Mutations in a nanobody modelled against a Dactylosporangium PRC-barrel domain protein

A phenylalanine in a short loop, next to a glycine and alanines, marked the site studied on this PRC-barrel domain protein from Dactylosporangium. Nearby lay a leucine on a strand, a second loop and an arginine on a helix. All structures and binding effects described here were computed, and none was measured.

Target sequence: MLLSEASGRPVVAVDGAHSVGSIAELVVDPHARRVVALLLHDKVNGGDTVLWSDVTAFGPDAVTIPSAALVAPTPASIEPLAGPRGRLVRKRLLTTSGDNLGTVDDAEFDPHTGALTALFAHGETIDGRRLLGCGAFAVVVSA

Starting nanobody (VHH) sequence: EVQLVESGGGLVQAGGSLRLSCVASGIDISGHVLAWYRQPPGNERDWVATIDDEDTFYADSVKGRFTVSRDNAKNTLYLQMNSLEPEDTATYYCWDFRSKIWGQGTLVTVSS

Structure prediction before any mutation:
């Protein structure tokens, strides 16, 4: 599933069968190479963050969580990843061989595990296992 | 004319420390992604470290021993090398991903 396809997807709390909002952004941990949290467009109970571990199913039409109470403020462990410095899309893609592969257009993840499977830049597909990190100005991948 | 000039290389005993500098001229390195590479005698250039603003990335062989840093006011990139091993013997180069230039290199020799 692409990050762009997942953006805007409804989030539904199963215990009340009601929407708690929609995905504004997926938070990727470049060290773990997986999605670790969802940020919602609107706050629920003073928070906008759903942890990946609290997702019951990442479905084609909606994401399900057990309860709206699981929407919380961003944990400190994730907060650096949730800001502009953690964003992969629209950053330069640089290799450890010294190459600039252009700008990241999108990324792909497994909706069952959250694993980052690919990055896309100017028609090139980069295996997600090559991701080393994300800095202020660039995404760095192994050669 | 854009130039990168490495310095601080030399002969050092195993277990010792050395600090390399890369001074840029003709550009302002603020906002640039910069890297260190090394070329052991008779071998290809290997990646050592990359710095993007305050974010640092290291080759596995140097993690915990080497620290890359920058001083944008001095237009300079640094590499602090601790716990040096004979396998660290190489010519060290700095690289700017934006201007796509190499420095001339500085030789580091680690003796046992």
């Amino acid at each position: 599933m692409l990050l762009s396809e997942a953006s805007g997807r409804p989030v539904v709390a199963v215990d009340g069968a009601h929407s708690v909002g929609s995905i504004a952004e997926l938070v990727v941990d470049p060290h773990a190479r997986r999605v670790v949290a969802l940020l919602l467009h609107d706050k629920v109970n003073g928070g906008d963050t759903v942890l990946w571990s609290d997702v019951t199913a990442f479905g084609p039409d909606a994401v399900t969580i057990p309860s709206a109470a699981l929407v919380a403020p961003t944990p400190a462990s994730i907060e650096p990843l949730a800001g502009p410095r953690g964003r992969l899309v629209r950053k330069r893609l640089l290799t450890t061989s010294g190459d600039n592969l252009g700008t990241v257009d999108d990324a792909e993840f497994d909706p069952h595990t959250g694993a980052l499977t690919a990055l896309f830049a100017h028609g090139e597909t980069i295996d997600g296992r090559r991701l080393l990190g994300c800095g202020a100005f660039a995404v760095v991948v192994s050669a | 004319e854009v130039q990168l000039v490495e310095s601080g290389g030399g002969l050092v005993q195993a277990g010792g420390s050395l600090r390399l500098s890369c001074v840029a001229s003709g550009i302002d390195i603020s906002g640039h992604v910069l890297a260190w590479y090394r070329q052991p005698p008779g071998n290809e250039r290997d990646w050592v470290a990359t710095i993007d603003d305050e974010d640092t990335f290291y080759a596995d062989s140097v993690k915990g021993r080497f620290t890359v840093s920058r001083d944008n006011a001095k237009n300079t990139l640094y590499l602090q090398m601790n716990s040096l091993e004979p396998e660290d013997t190489a010519t060290y180069y700095c690289w700017d991903f934006r201007s796509k230039i190499w420095g001339q290199g500085t030789l580091v020799t680690v003796s046992s």

Residues are numbered sequentially along each chain, without an antibody numbering scheme. In the starting model, the binder's CDR2 met the target loop from Gly135 to Phe137, while CDR1 and CDR3 converged on target Leu94. Framework residue Tyr37 hydrogen-bonded to the backbone of target Thr96 and Gly98, and framework residue Trp47 rested on target Thr96 and Leu132. Each candidate carried one mutation and was compared with the template, the best design up to that point.

(1) For the D52N variant, the predicted strength of binding shrank sharply. In CDR2, Asp52 had lain against target Gly135, Ala136 and Phe137 and hydrogen-bonded to the backbone of Ala136, Phe137 and Ala138. Asparagine is similar in size but a poorer acceptor for backbone NH groups, which may have mattered in this arrangement. The variant could not be placed reliably.

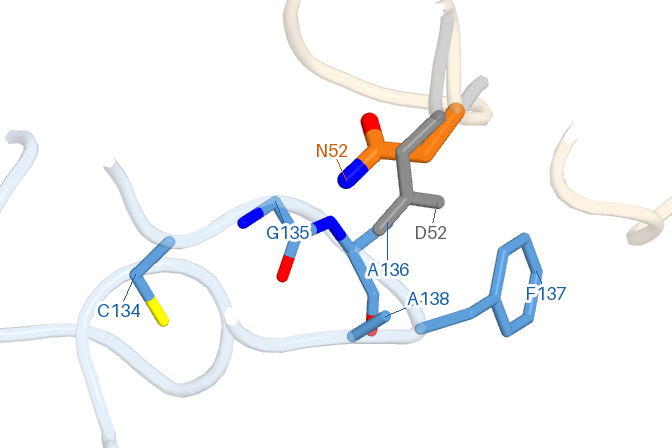
D52N overlaid on the template near target Gly135 to Ala138, with the old side chain gray, the new one orange and target residues blue. Here and below, any dashes link polar atoms that lie close in one sampled model; a bond that most other predictions lack is treated as absent in the text.

(2) Should the binder carry D55N, its affinity for the target would be expected to fall. Asp55 of CDR2 had formed a salt bridge with target Arg85, touched Gly135 and hydrogen-bonded to the Ala136 backbone. A neutral amide cannot form that salt bridge, a plausible cause, although the variant's position on the target was uncertain.

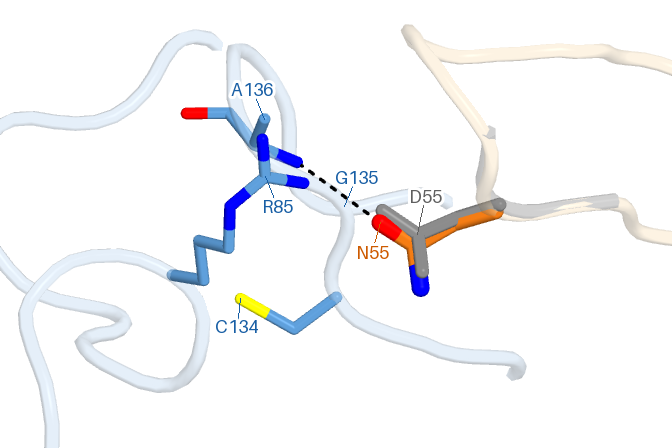
D55N with target Arg85, Cys134, Gly135 and Ala136.

(3) V33L appeared highly detrimental to predicted binding. Val33 of CDR1 had rested against target Leu94, and no dependable complex emerged with leucine in its place. Both side chains are hydrophobic, so the longer reach of leucine may have crowded the contact.

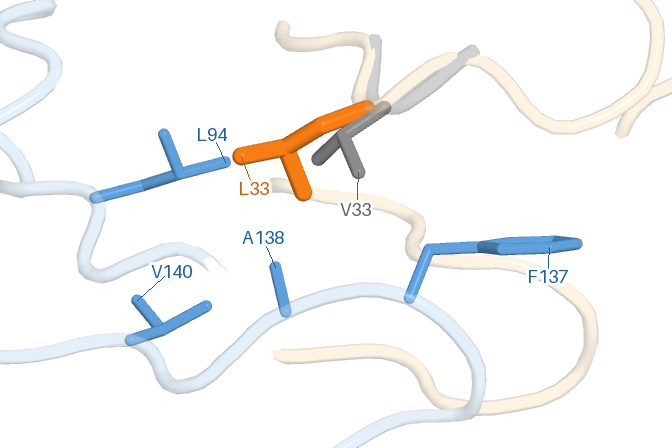
V33L overlaid on the template near target Leu94, Phe137, Ala138 and Val140.

(4) For the D52W variant, the modelled strength of binding dropped steeply. Tryptophan replaced the carboxylate that had bonded to the target backbone from Ala136 to Ala138. Its fused rings could not be expected to reproduce those bonds, and no convincing alternative arrangement was found.

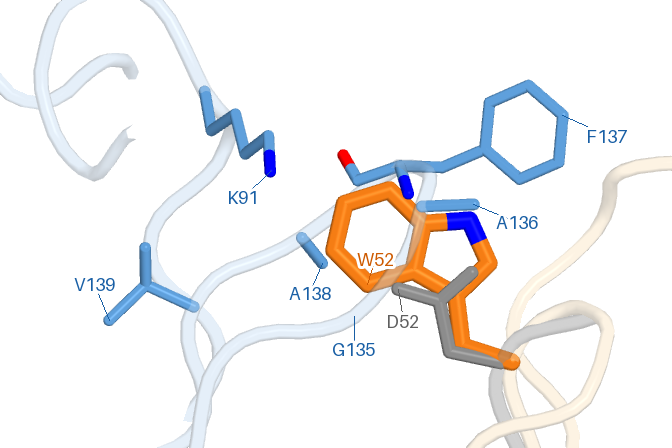
D52W overlaid on the template near target Lys91 and Gly135 to Val139.

(5) With F97K, the binder's predicted affinity fell greatly. Phe97 of CDR3 had covered target Leu94, Gly98 and Asp99. Lysine exchanged a flat hydrophobic ring for a flexible, charged chain, probably a poor partner for Leu94 despite the acidic Asp99 nearby. The binding geometry was left unresolved.

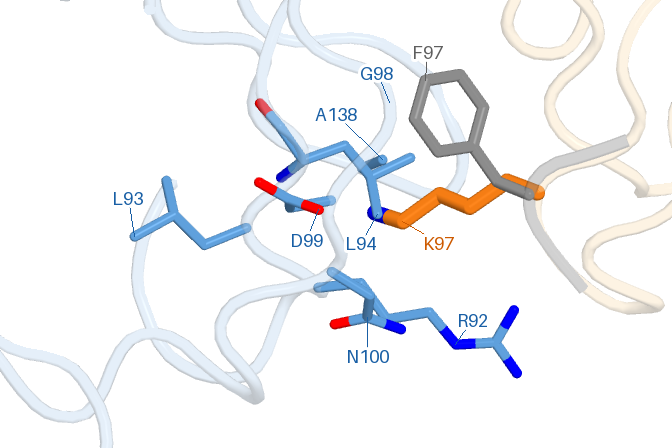
F97K overlaid on the template near target Arg92, Leu94, Gly98 and Asp99.

(6) W95T appeared very damaging to computed binding, and no trustworthy placement was obtained. Trp95 of CDR3 had lain against target Gly98 and hydrogen-bonded to its backbone. Glycine leaves the main chain open to a broad ring, and threonine was probably too short to supply either the surface or the bond.

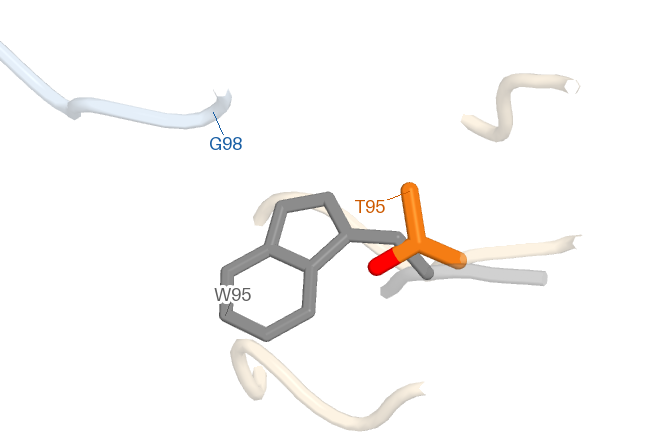
W95T with target Gly98.

(7) For the D53E variant, the predicted strength of binding grew. Like the aspartate before it, Glu53 in CDR2 formed a salt bridge with target Arg85 and lay against Ala136 and Phe137. An extra methylene may have eased the approach to the arginine, but the unchanged partners did not explain the gain. This candidate became the template.

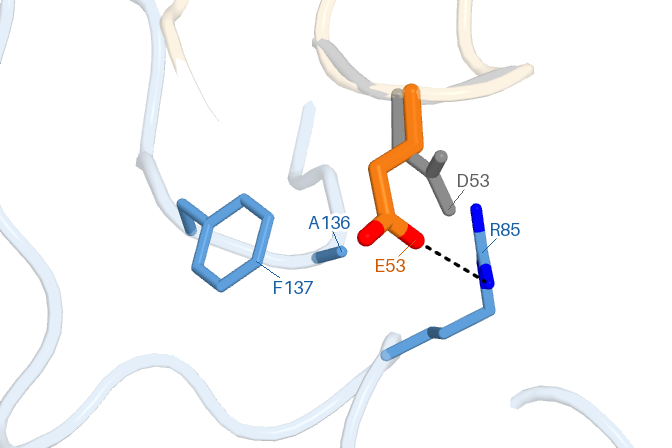
D53E with target Arg85, Ala136 and Phe137.

(8) Should the binder also carry T56I, its affinity would be expected to hold roughly steady. Neither threonine nor isoleucine at this CDR2 position touched the target consistently. The neighbouring Asp55 lost its hydrogen bond to the target Ala136 backbone, at no evident net cost. The mutation was not retained.

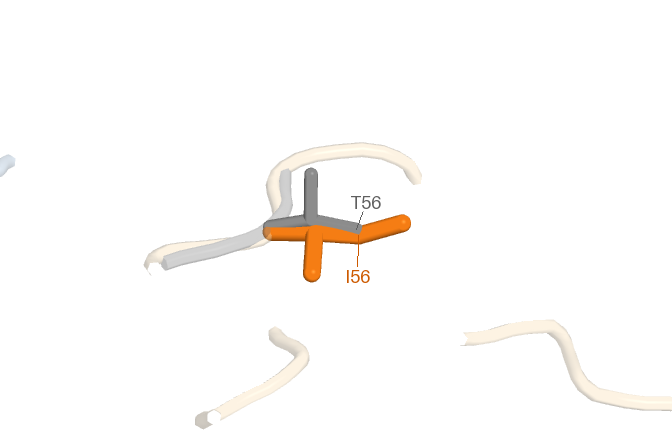
T56I, with no target residue close enough to be drawn.

(9) F97Y appeared strongly detrimental to modelled binding. In the template, binder Phe97 sat against target Leu94 and Gly98, whereas the tyrosine variant had no reliable placement. Only a hydroxyl had been added, suggesting little room at the ring's tip or no partner for a polar group there.

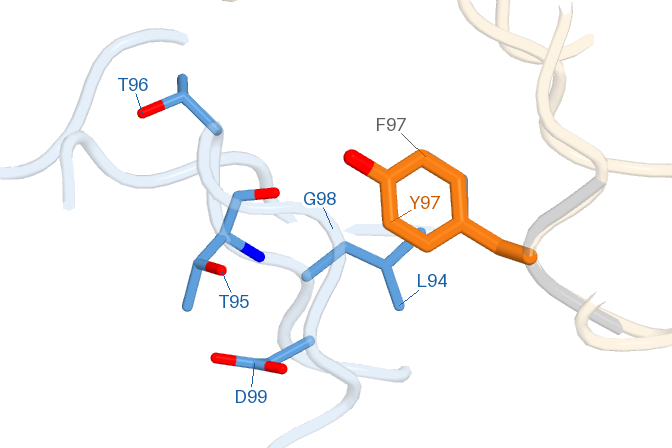
F97Y overlaid on the template near target Leu94, Thr95, Thr96, Gly98 and Asp99.

(10) For the D52H variant, the computed strength of binding shrank greatly. Histidine can form hydrogen bonds, but its ring presents them in a different geometry from a carboxylate. It apparently neither replaced the hold of binder Asp52 on the target backbone at Ala136 to Ala138 nor supported another well-defined complex.

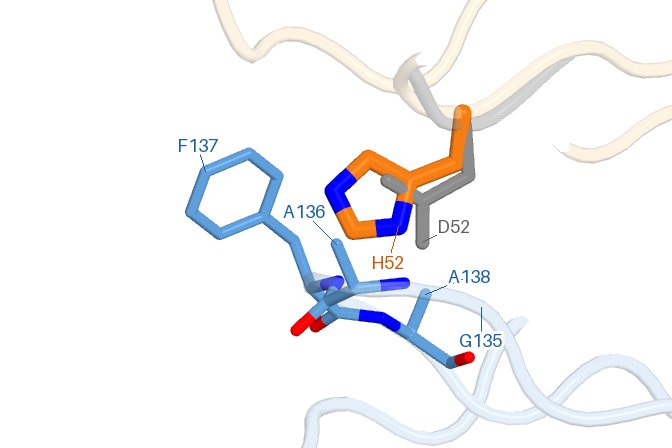
D52H overlaid on the template near target Gly135, Ala136, Phe137 and Ala138.

(11) When the binder carried D52N alongside Glu53, its predicted affinity fell sharply. As in candidate 1, an amide replaced the carboxylate facing the target backbone at Ala136 to Ala138, and the complex could not be modelled with confidence. The longer acidic neighbour evidently did not compensate.

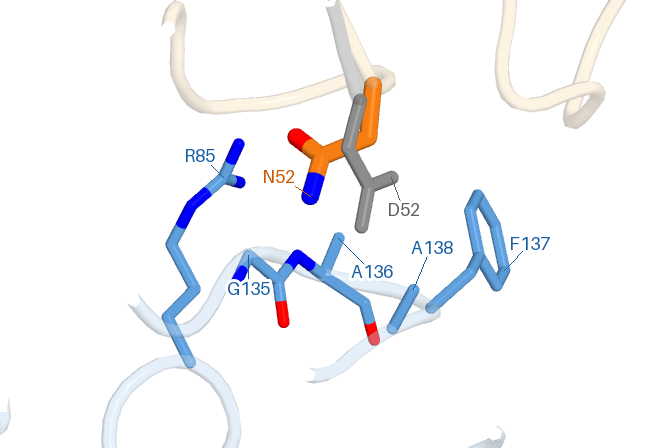
D52N overlaid on the template near target Arg85 and Gly135 to Ala138.

(12) D55N, now on the Glu53 template, appeared detrimental to predicted binding. Binder Asn55 still touched target Gly135 but lacked both the salt bridge to Arg85 and the hydrogen bond to the Ala136 backbone. Together with candidate 2, this suggested that the position depended on the carboxylate, since a similar shape was not enough.

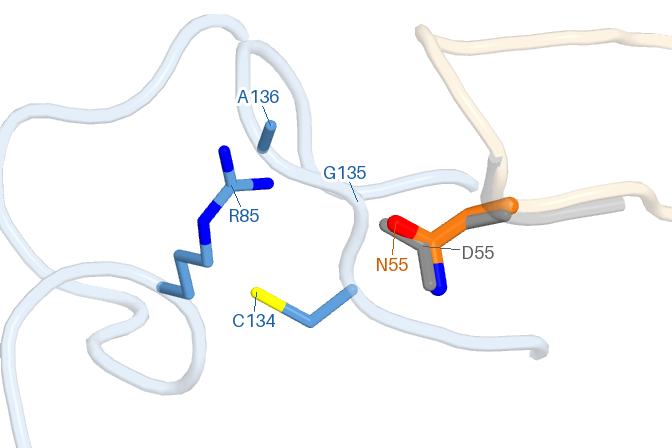
D55N with target Arg85, Cys134, Gly135 and Ala136.

(13) For the D52R variant, the predicted strength of binding declined. The binder adopted a different orientation, in which position 52 left the target loop around Phe137. Arg52 instead touched target Pro73, hydrogen-bonded to the Thr74 backbone and formed a salt bridge with Glu79. The reversed charge thus found an acidic partner elsewhere, but the template was kept.

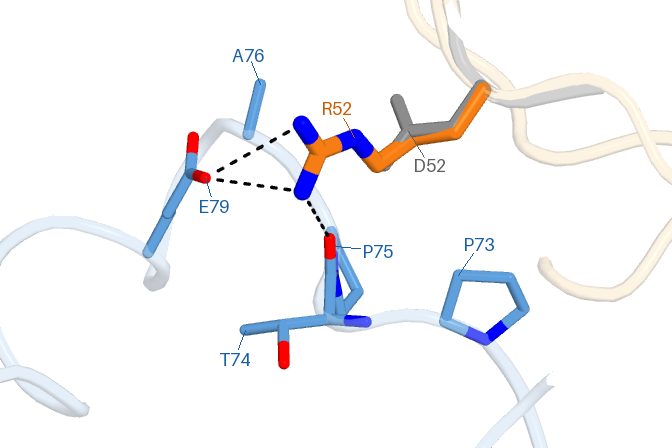
D52R, with the two binders superimposed, near target Pro73, Thr74 and Glu79.

(14) Should the binder carry F97M, its affinity would be expected to fall steeply. Methionine preserved the hydrophobic character of binder Phe97, yet gave no dependable complex. With the lysine and tyrosine results, this implied that the surface at target Leu94 and Gly98 suited a flat, rigid and wholly nonpolar ring.

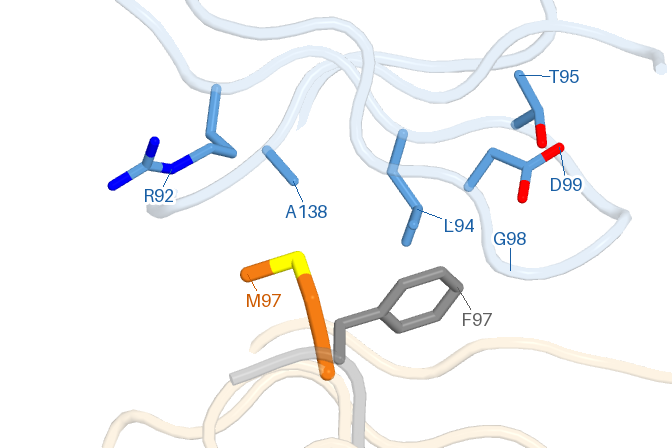
F97M with target Arg92, Leu94, Gly98 and Asp99.

(15) F57L appeared highly unfavorable to computed binding. Phe57 of CDR2 had spread across target Gly133, Cys134 and Val140. The smaller, branched leucine probably could not cover this stretch of strand as an aromatic face did, although the variant's placement was too uncertain to confirm this.

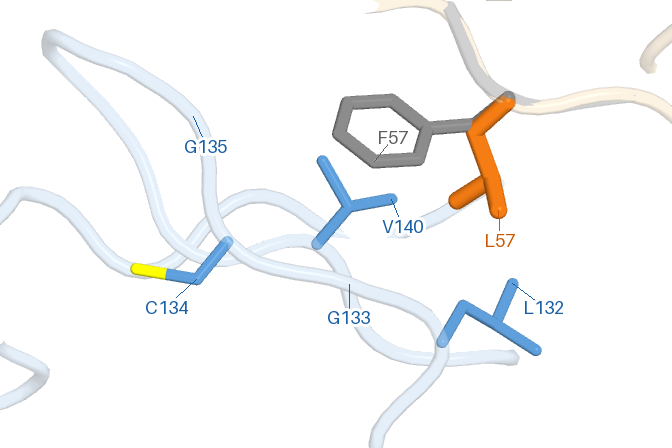
F57L overlaid on the template near target Leu132, Gly133, Cys134 and Val140.

(16) For the D52Y variant, the predicted strength of binding grew. Tyr52 gave up the aspartate's backbone hydrogen bonds and lay against target Arg92 and Phe137, both chemically suitable neighbours for an aromatic ring. Binder Glu54 now reached Phe137, while Asp55 gained contact with Ala136 and a hydrogen bond to the Phe137 backbone. In exchange, binder Tyr37, Trp47 and Glu53 lost their packing against target Ser97, Leu132 and Ala136, respectively. Asp55 seemed to take over part of the former role of Asp52, though the contacts did not reveal why tryptophan and histidine had fared so differently. This candidate became the template.

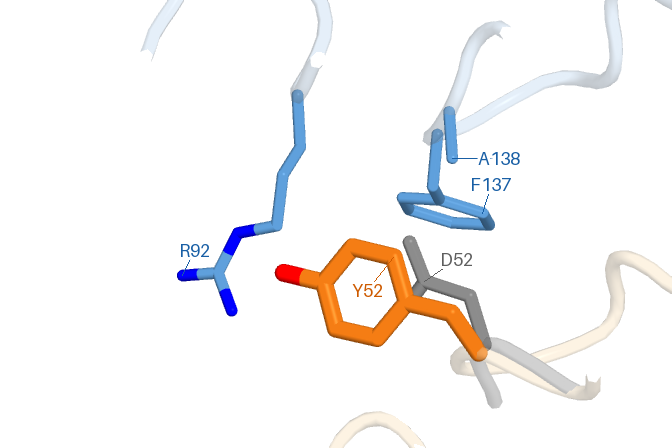
D52Y, with the two binders superimposed, near target Arg92, Phe137 and Ala138.

(17) With E54D, the binder's modelled affinity fell greatly. Glu54 of CDR2 had rested against target Phe137, and the aspartate variant could not be placed reliably. Because the charge was unchanged, the shorter chain may have lost its reach to the ring or altered the shape of the CDR2 turn.

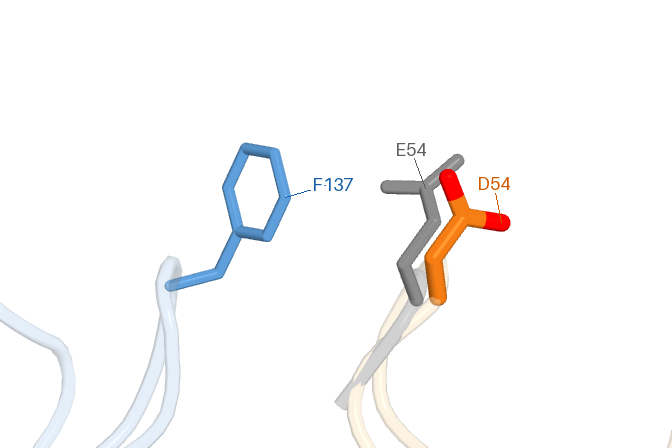
E54D overlaid on the template near target Phe137.

(18) V33A appeared beneficial to predicted binding. Binder Ala33 still touched target Leu94, as valine had, so no new partner at this position accounted for the gain. Given the loss with leucine in candidate 3, a smaller side chain may have allowed the surrounding residues to settle more closely. The mutation was retained.

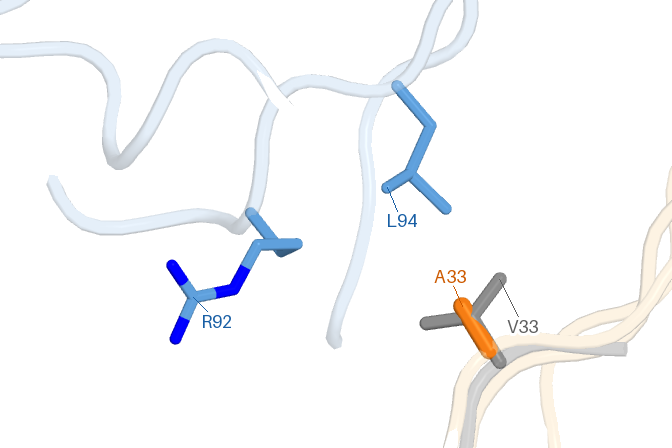
V33A with target Arg92 and Leu94.

The best design overall was candidate 18, which combined D53E, D52Y and V33A. Its predicted binding was far better than that of the starting nanobody, and its interface was modelled with confidence.

Final sequence: EVQLVESGGGLVQAGGSLRLSCVASGIDISGHALAWYRQPPGNERDWVATIYEEDTFYADSVKGRFTVSRDNAKNTLYLQMNSLEPEDTATYYCWDFRSKIWGQGTLVTVSS

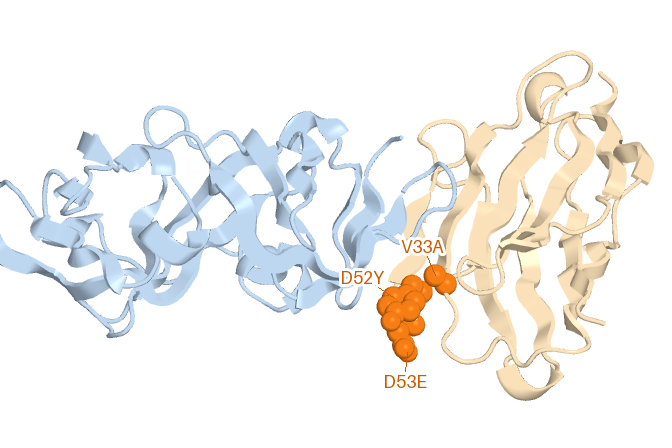
The whole final complex, with the target pale blue, the binder pale orange and side chains that differ from the start as orange spheres.

The predictions favored a binder that paired a carboxylate with the backbone of the target's Phe137 loop and covered the neighbouring surface with aromatic rings. In the final model, binder Asp55 hydrogen-bonded to the backbone of Ala136, Phe137 and Ala138, and Tyr52 lay against Arg92, Phe137 and Ala138. Glutamate was preferred to aspartate at binder positions 53 and 54. Both glutamates touched Phe137, while the earlier salt bridges to target Arg85 were no longer seen.

Elsewhere, the models favored phenylalanine at binder position 57, over target Gly133 to Gly135 and Val140, and at position 97, over Leu94, Gly98 and Asp99. They also favored tryptophan at position 95 against target Gly98 and a small alanine at position 33 against Leu94. Framework residues Tyr37 and Trp47 remained against target Thr96 but were never varied, and isoleucine at position 56 made little difference.

The predictions argued against enlarging binder position 33, neutralizing Asp55, shortening Glu54, shrinking the rings at 57 or 95, and placing lysine, methionine or even tyrosine at 97. At position 52 they disfavored asparagine, histidine, tryptophan and arginine, leaving tyrosine as the preferred residue, ahead of aspartate.